# Fitting a nanobody to an acidic helical surface

How can a binder grip a surface crowded with carboxylates? The site considered here, on a putative DNA-binding protein of the MmcQ/YjbR family from Actinomadura, is mostly helical, with glutamates and aspartates interspersed among leucines and alanines. Covering nonpolar groups is generally favorable, but stripping water from nearby acids is costly unless they receive new polar partners.

Target sequence: MKPETVAQHCLSLPDGTEDFPFGPQPAVYKTGGKIFALLAEDADPPRVSLKLPPDEVEALKAQYPATVLPGYHLNKRHWVTVLLEGDLDDEEILTLIDASHETVIQAIPKTRRPPSAR

Starting nanobody sequence: QVQLQESGGGLVQPGGSLRLSCAASGDISRLLTMGWYRQSPGKQRELVATIYIRIGKDHVYSVKGRFTISRENAKNAWYLQMNSLKPEDTGVYYCHARVRGSPNSWGQGTQVTVSS

Computed backbone of the complex, before any changes:
Amino acid sequence: MKPETVAQHCLSLPDGTEDFPFGPQPAVYKTGGKIFALLAEDADPPRVSLKLPPDEVEALKAQYPATVLPGYHLNKRHWVTVLLEGDLDDEEILTLIDASHETVIQAIPKTRRPPSAR
Amino acid sequence: QVQLQESGGGLVQPGGSLRLSCAASGDISRLLTMGWYRQSPGKQRELVATIYIRIGKDHVYSVKGRFTISRENAKNAWYLQMNSLKPEDTGVYYCHARVRGSPNSWGQGTQVTVSS
């Protein structure tokens, strides 16, 4: 998958913005002020770090250990790094980006009804 | 918004099998995942199995090798086949959906009791 496709997709999501808070790389994508993706296009292979529920983080790493790696310089419980060249196709990677964006939006929870049984 | 309704829970002997069903209704066009969670007494809710819907093939993750999640597209229904059940599988099983642009959806839960 080309890094430009990742960037275009991140910017297409609701309230998606791009920033470079750490210098030229990685590109950082935010929604509602929260990071949902970090794109390291200068890495070999290029890769994107995504925020997912901890149970899904563990499941994806177990099923795709060569392509879905622990979050680099990020909380490894909530973040994975996905290689853009591996055993996930473009549609699968786009779905994970969508899932990360949704994970971040759902983590703005005071405007959402919390589960009463917790 | 998506509504979920579970069925198929009950009492089963160790070594037995049980099939849970989850029917989804509402705006299902924006589904990201469907899955099954369980909560045992005194424990936190844990993922049992999940499917990523939008991927051009069903990617099924199961943290228990004895459990299989499957999808019936024509009915917007998901199943958890549970085999070789053990007493530690006792708990409340919840169907769960992640939906783009909506709060996560939970079923009300169905009790599974594995007892001799």
């Amino acid at each position: 998958m080309k890094p430009e496709t990742v960037a275009q997709h991140c910017l297409s999501l609701p309230d998606g913005t791009e920033d470079f808070p750490f210098g030229p790389q990685p590109a950082v994508y935010k929604t509602g002020g929260k990071i949902f993706a970090l794109l390291a296009e200068d890495a070999d292979p290029p890769r994107v770090s995504l925020k997912l529920p901890p149970d899904e983080v563990e499941a994806l790493k177990a099923q795709y250990p060569a392509t879905v790696l622990p979050g680099y310089h990020l909380n490894k419980r909530h973040w994975v790094t996905v290689l853009l060249e591996g055993d996930l196709d473009d549609e699968e990677i786009l779905t994970l980006i969508d899932a990360s964006h949704e994970t971040v939006i759902q983590a703005i929870p005071k405007t959402r009804r919390p589960p009463s049984a917790r | 918004q998506v509504q979920l309704q579970e069925s198929g829970g009950g009492l089963v002997q160790p070594g037995g099998s049980l099939r849970l069903s989850c029917a989804a209704s509402g705006d299902i066009s924006r589904l990201l995942t469907m899955g099954w969670y369980r909560q045992s007494p005194g424990k936190q809710r844990e993922l049992v199995a999940t499917i990523y819907i939008r991927i051009g093939k069903d990617h099924v993750y199961s943290v228990k090798g004895r459990f299989t999640i499957s999808r019936e597209n024509a009915k917007n229904a998901w199943y958890l086949q549970m085999n070789s059940l053990k007493p530690e599988d006792t708990g409340v099983y919840y169907c769960h959906a992640r939906v783009r642009g909506s709060p996560n959806s939970w079923g009300q839960g169905t009790q599974v009791t594995v007892s001799s």

Every structure and every verdict on binding here comes from prediction rather than measurement. Residues are numbered sequentially along each chain, not by an antibody scheme. All edits are to the binder, and each variant is built from the best design so far.

## 1. L32I, R98Q and P103S

The variant with L32I, R98Q and P103S is predicted to bind more weakly than the starting design. Originally, binder L32 in CDR1 rests against target D98, A99 and E102, while binder P103 grazes target Q106. Binder R98 in CDR3 makes a salt bridge with target E56 and hydrogen bonds to target T103 and the A99 backbone. Glutamine cannot supply that charge, a plausible cost, but the variant has no reliable pose and the edits cannot be judged separately.

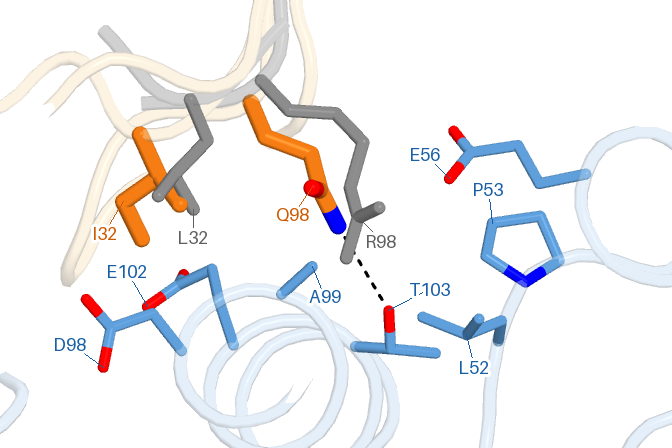
R98Q and L32I near target E56, A99, E102 and T103, with old side chains gray, new ones orange and target residues blue. Dashes in these pictures mark polar contacts in a single prediction; some don't hold up in repeat predictions, and the text doesn't count them.

## 2. Y52R and K57R

Taken together, Y52R and K57R appear to disfavor predicted binding. In CDR2, Y52 hydrogen-bonds to target E56 and lies against target L96, whereas binder K57 only brushes target E92. The variant cannot be placed with confidence. Adding positive charge, it seems, is not enough even on an acidic surface.

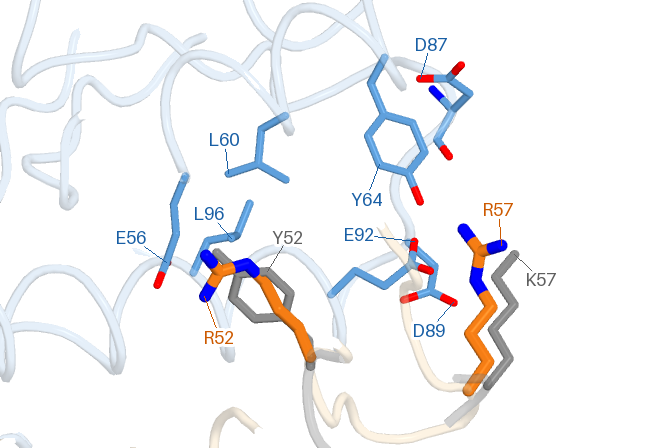
Y52R and K57R laid onto the earlier pose, near target E56, E92 and L96.

## 3. Y52E, R54L and R100N

The binder with Y52E, R54L and R100N is computed to underperform the starting design. It gives up the Y52 ring, the arginine that pairs position 100 with target D98, and another lightly touching target E91 and T95. No dependable pose emerges. Each edit makes the binder more negative, which may suit this site poorly.

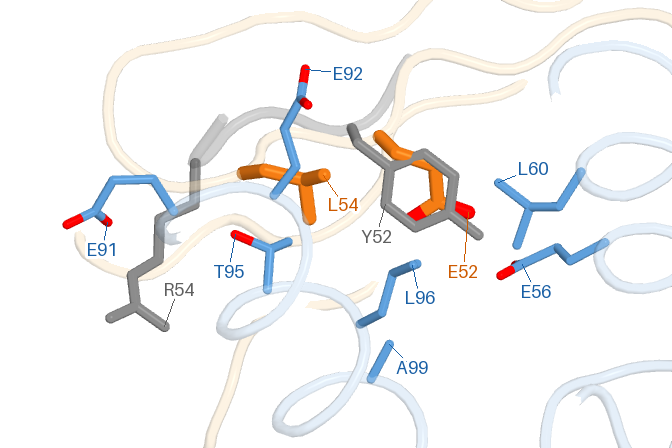
R54L and Y52E laid onto the earlier pose, near target E56, E91 and T95.

## 4. I55L

Predicted binding of the I55L variant is weaker than that of the starting design. Binder I55 in CDR2 sits against target E92. Leucine has the same size but branches farther from the backbone, so shape may matter here, although no reliable pose shows how.

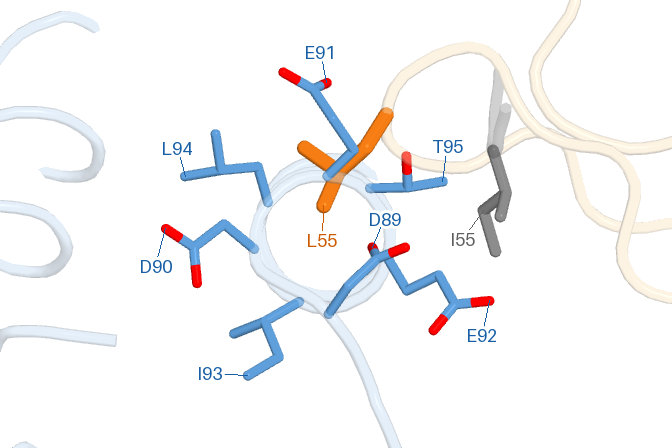
I55L laid onto the earlier pose, near target E91, E92 and T95.

## 5. T33S, R100W and G101P

As a set, T33S, R100W and G101P appear to hinder modelled binding. Binder T33 scarcely reaches target E56, but binder R100 pairs with target D98, and the binder's G101 backbone hydrogen-bonds to target E102. Tryptophan removes a charge, while proline restricts the backbone and lacks an amide hydrogen. Either could hurt, but the variant's placement is uncertain.

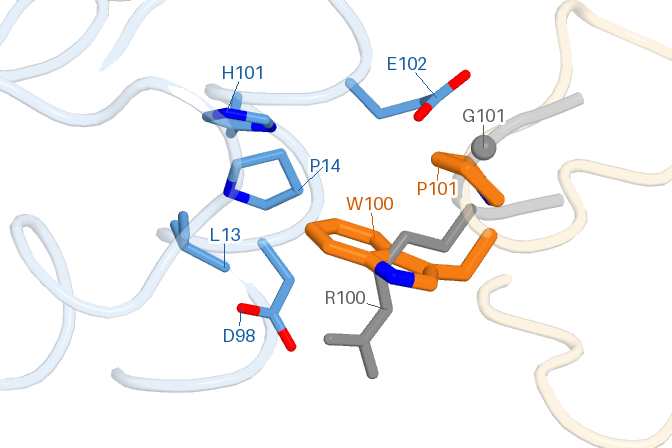
R100W and G101P laid onto the earlier pose, near target D98, H101 and E102.

## 6. Y52W, R54D and G101N

The binder with Y52W, R54D and G101N is predicted to fall short of the starting design. Tryptophan lacks the hydroxyl that tyrosine can offer target E56, aspartate brings negative charge near target E91, and asparagine may constrain the loop beside target E102. Without a trustworthy pose, these remain possibilities.

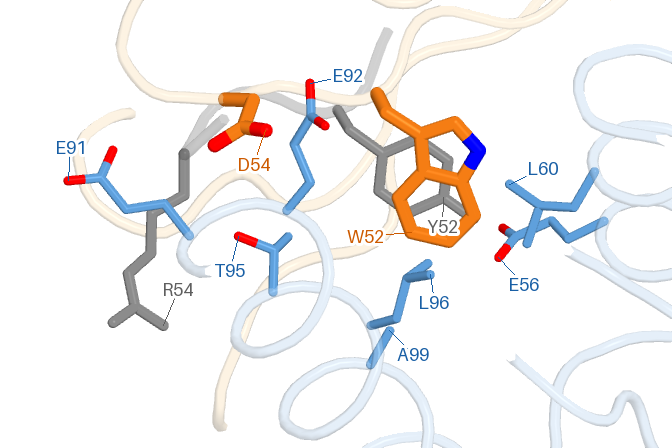
Y52W and R54D near target E56, E91, T95 and L96.

## 7. G56R

The G56R variant is predicted to bind more strongly than the starting design, and becomes the best design so far. Glycine at this CDR2 position had no steady contact. Arginine lies against target Y64, and its backbone hydrogen-bonds to target E92. No salt bridge appears for it, so the benefit may come from packing and a better seated loop.

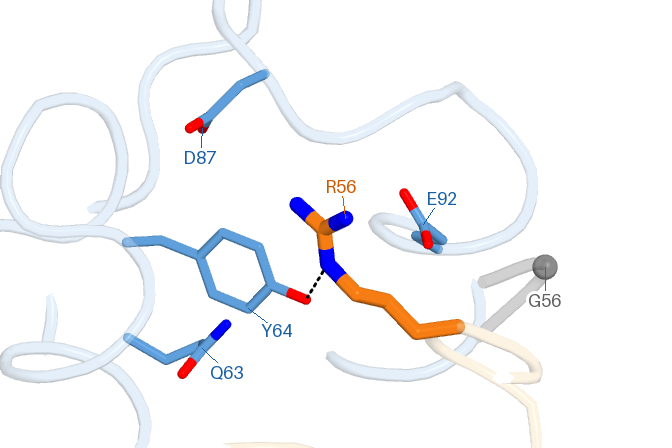
G56R near target Y64 and E92, with the old binder laid onto the new pose.

## 8. Y52W and R100K

Together, Y52W and R100K appear to disfavor predicted binding strongly. In the best design so far, binder Y52 hydrogen-bonds to target E56 and nestles against L60, L96 and A99. Binder R100 forms a salt bridge with target E102 and hydrogen bonds to target H101 and the D98 backbone. Tryptophan may be too bulky, and lysine keeps the charge without arginine's spread of donors. No reliable pose distinguishes these explanations.

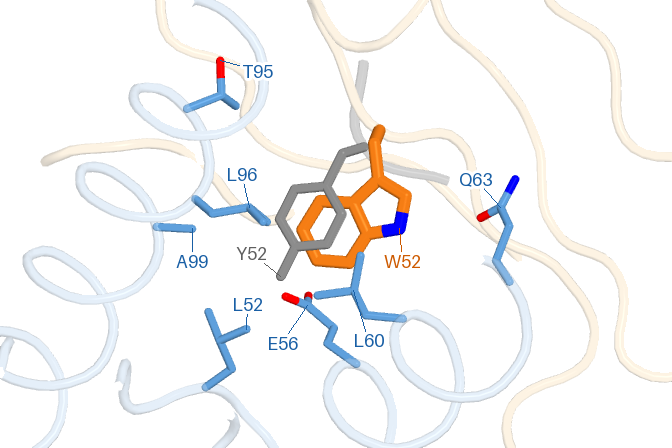
Y52W among target E56, L60, L96 and A99.

## 9. I55Y

The binder with I55Y is computed to fall far below the best design so far. Binder I55 now fits among target Y64, E92, T95 and L96. The variant has no convincing placement, which suggests that the loop, with its present sequence and position, cannot accommodate a long aromatic side chain there.

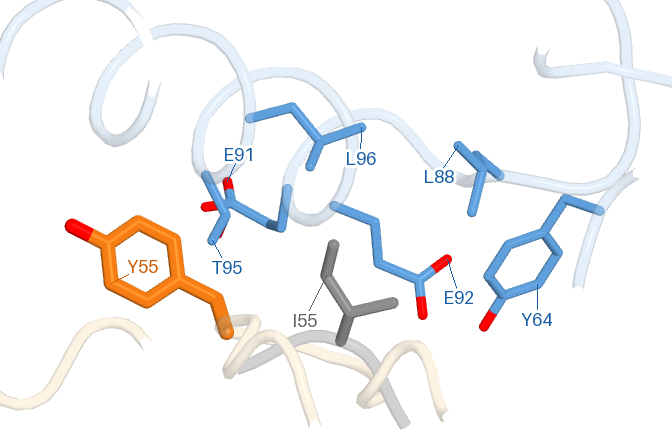
I55Y laid onto the earlier pose, near target Y64, E92, T95 and L96.

## 10. Y52D

Predicted binding of the Y52D variant is far weaker than that of the best design so far. This edit isolates position 52. Although the new pose is unresolved, aspartate would remove the ring covering target L60 and L96 and put a like charge near target E56.

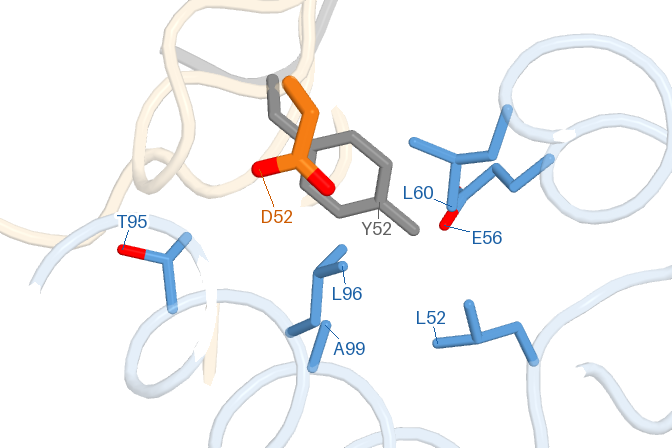
Y52D laid onto the earlier pose, near target E56, L60 and L96.

## 11. R54V and R100S

As a pair, R54V and R100S appear to weaken modelled binding. Binder position 54 trades packing against target T95 for packing against E92. Serine at 100 only grazes target E102, losing arginine's salt bridge and hydrogen bonds. Binder I55 also leaves target E92 and L96, and binder R56 loses its backbone bond, so the cost seems spread across CDR2 and CDR3.

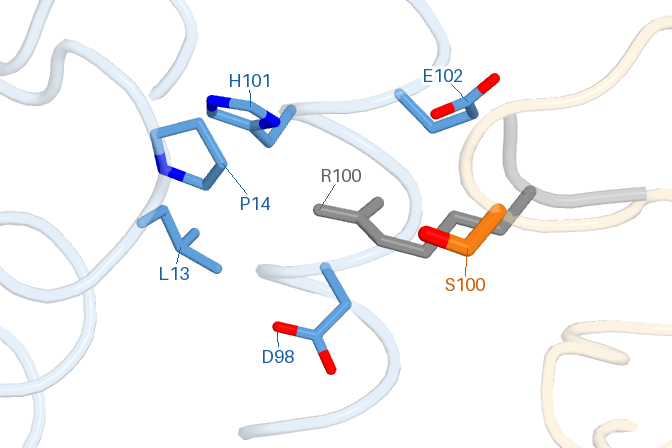
R100S near target D98, H101 and E102.

## 12. I55S

The binder with I55S is predicted to underperform the best design so far by a wide margin. Small, polar serine probably cannot replace isoleucine's packing against target Y64, E92, T95 and L96, though there is no dependable pose to inspect.

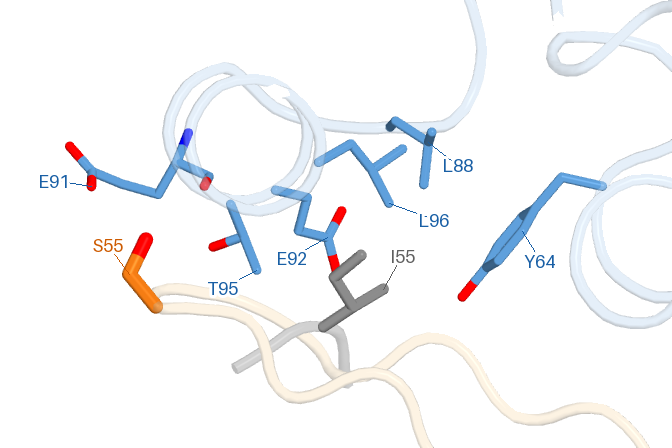
I55S laid onto the earlier pose, near target Y64, E92, T95 and L96.

## 13. Y52R and R98K

The variant with Y52R and R98K is expected to bind far more weakly than the best design so far. Both original residues engage target E56, and binder R98 also touches target P53 and hydrogen-bonds to T103. Both replacements could pair with an acid, yet no settled pose results, suggesting that geometry matters as well as charge.

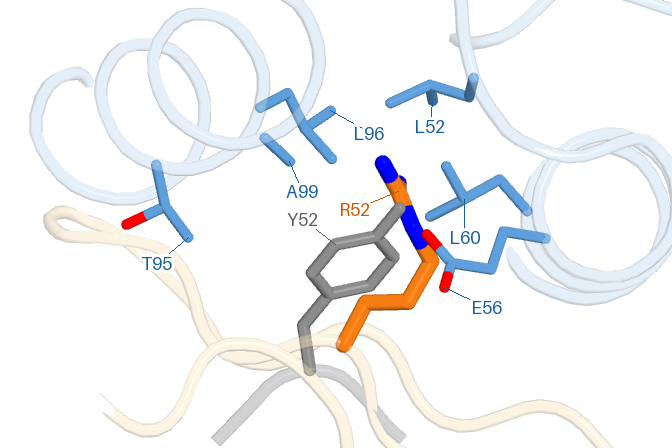
Y52R laid onto the earlier pose, near target E56, L60, L96 and A99.

## 14. Y52R

Taken on its own, Y52R appears to disfavor predicted binding sharply. A large loss therefore needs no change at binder R98. The pose is again uncertain, but flexible, charged arginine is probably a poor substitute for a ring against target L60, L96 and A99.

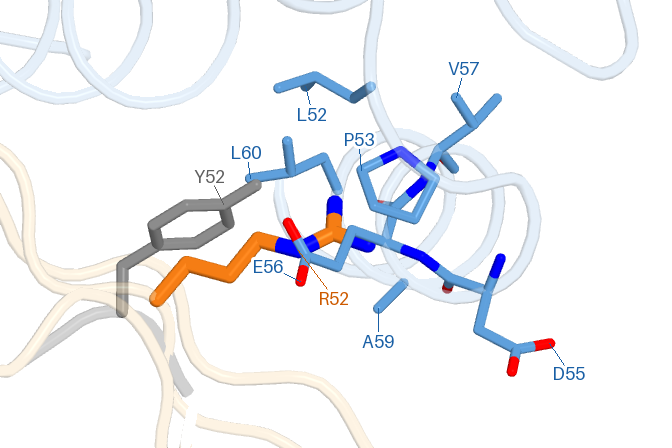
Y52R laid onto the earlier pose, near target D55, E56, A59 and L60.

## 15. R56G and R100Y

The binder with R56G and R100Y is computed to trail the best design so far. Restoring glycine removes that position's contacts with target Y64 and E92, and binder I55 leaves target L96. Tyrosine at 100 loses the salt bridge but lies against target D98, H101 and E102, hydrogen-bonding to H101. Undoing a helpful edit could explain the decline, leaving tyrosine's own effect unknown.

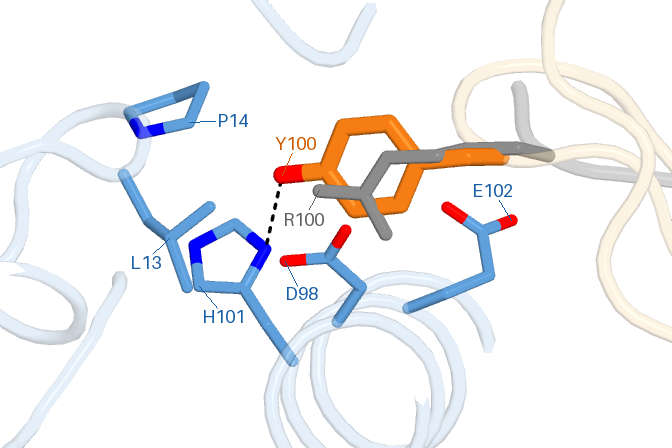
R100Y near target D98, H101 and E102.

## 16. R100F and N104D

Predicted binding of the variant with R100F and N104D is stronger than that of the best design so far, and both edits are kept. Phenylalanine exchanges arginine's polar bonds for packing against target L13, P14, D98 and H101, while binder L32 gains contact with target A99. Nonpolar burial may outweigh the lost salt bridge. Binder position 104 has no steady contact before or after, but an indirect contribution cannot be excluded.

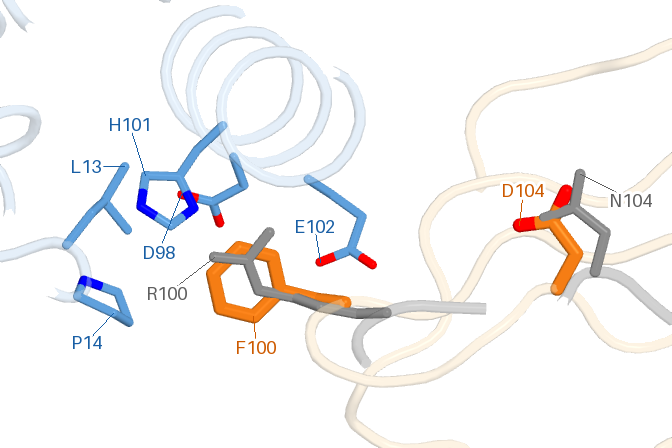
R100F and N104D, with target L13, P14, D98 and H101.

## 17. R54G, I55Y and V99L

In combination, R54G, I55Y and V99L appear to favor predicted binding, and all are carried forward. The pose shifts. Binder Y55 leaves isoleucine's former contacts to lie against target E91 and L94 and hydrogen-bond to target H9 and D98. Glycine at 54 gives up a salt bridge with target E91, and binder L99 only skims target E102 and Q106.

Elsewhere, binder Y37 reaches target D55, and the binder's R56 backbone bonds to target E91. Binder Y52 trades target L60 for T95, while binder F100 loses target L13 and H101. I55Y alone was strongly unfavorable in an earlier background, so context matters. Glycine may let the loop redirect the ring, though no variant isolates that effect.

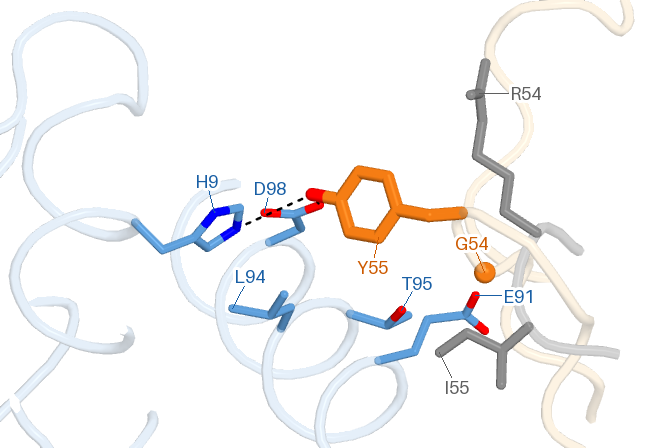
I55Y and R54G near target H9, E91, L94 and D98, with the old binder laid onto the new pose.

## 18. L99Y

The binder with L99Y is predicted to outbind the best design so far, and the edit is kept. Where leucine made only glancing contact, binder Y99 has a backbone hydrogen bond to target Q106. Binder Y61 gains packing against target A59, and binder F100 against target R118, although binder V60 loses a backbone bond to target Q63. Because the new bond uses the backbone, tyrosine may help by adjusting how CDR3 sits.

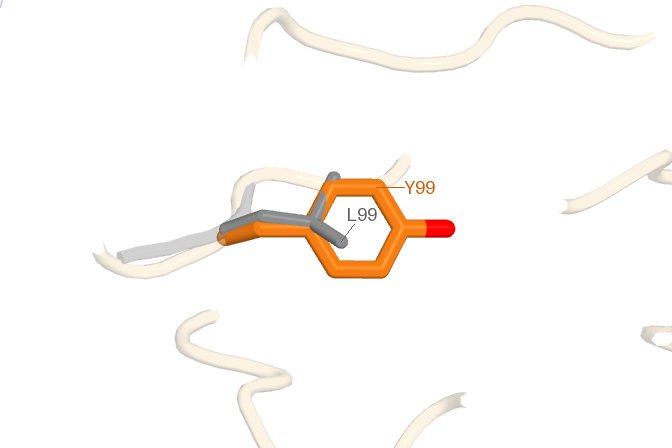
L99Y, with no target residue close enough to be drawn.

## What this target wants from a binder

The best design overall is variant 18, which carries R54G, I55Y, G56R, V99Y, R100F and N104D. Its interface is modelled with confidence, and its predicted binding is far stronger than that of the starting design.

Final sequence: QVQLQESGGGLVQPGGSLRLSCAASGDISRLLTMGWYRQSPGKQRELVATIYIGYRKDHVYSVKGRFTISRENAKNAWYLQMNSLKPEDTGVYYCHARYFGSPDSWGQGTQVTVSS

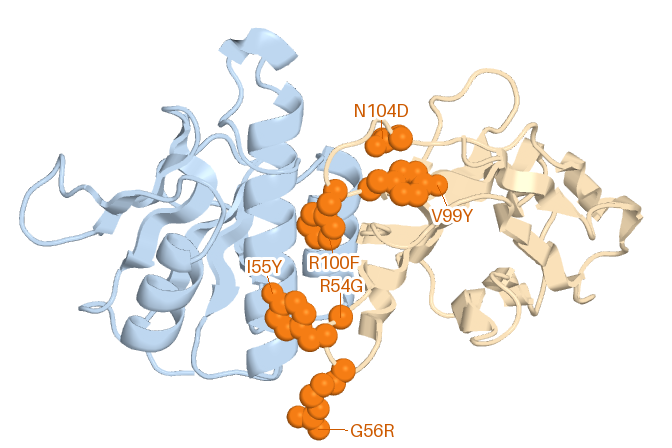
The whole final complex, with the target pale blue, the binder pale orange and side chains that differ from the start as orange spheres.

The predictions favor aromatic packing combined with well-placed polar bonds. The clearest case is tyrosine at binder position 52, which bonds to target E56 while covering L60, T95, L96 and A99. Arginine at binder position 98 also engages target E56 and seems worth retaining, though it was never edited alone. The binder's framework adds Y37 and L47 against target D55, and Y61 against target A59, L60 and Y64.

In CDR2, the predictions favor arginine at 56, and at 55 either isoleucine in the earlier pose or tyrosine alongside G54 in the shifted one. In the final model, binder K57 and H59 supply polar partners for target D89 and E91, respectively. In CDR3, the favored combination has tyrosine at 99 and phenylalanine at 100, the latter tested only with D104. The binder's backbone at 99, 101 and 102 hydrogen-bonds to target Q106 or E102.

The predictions argue against replacing binder Y52, shrinking position 55 to serine or, less certainly, disturbing binder G101. They also discourage adding positive charge merely because the target is acidic: a side chain should suit the nonpolar surface between the acids as well.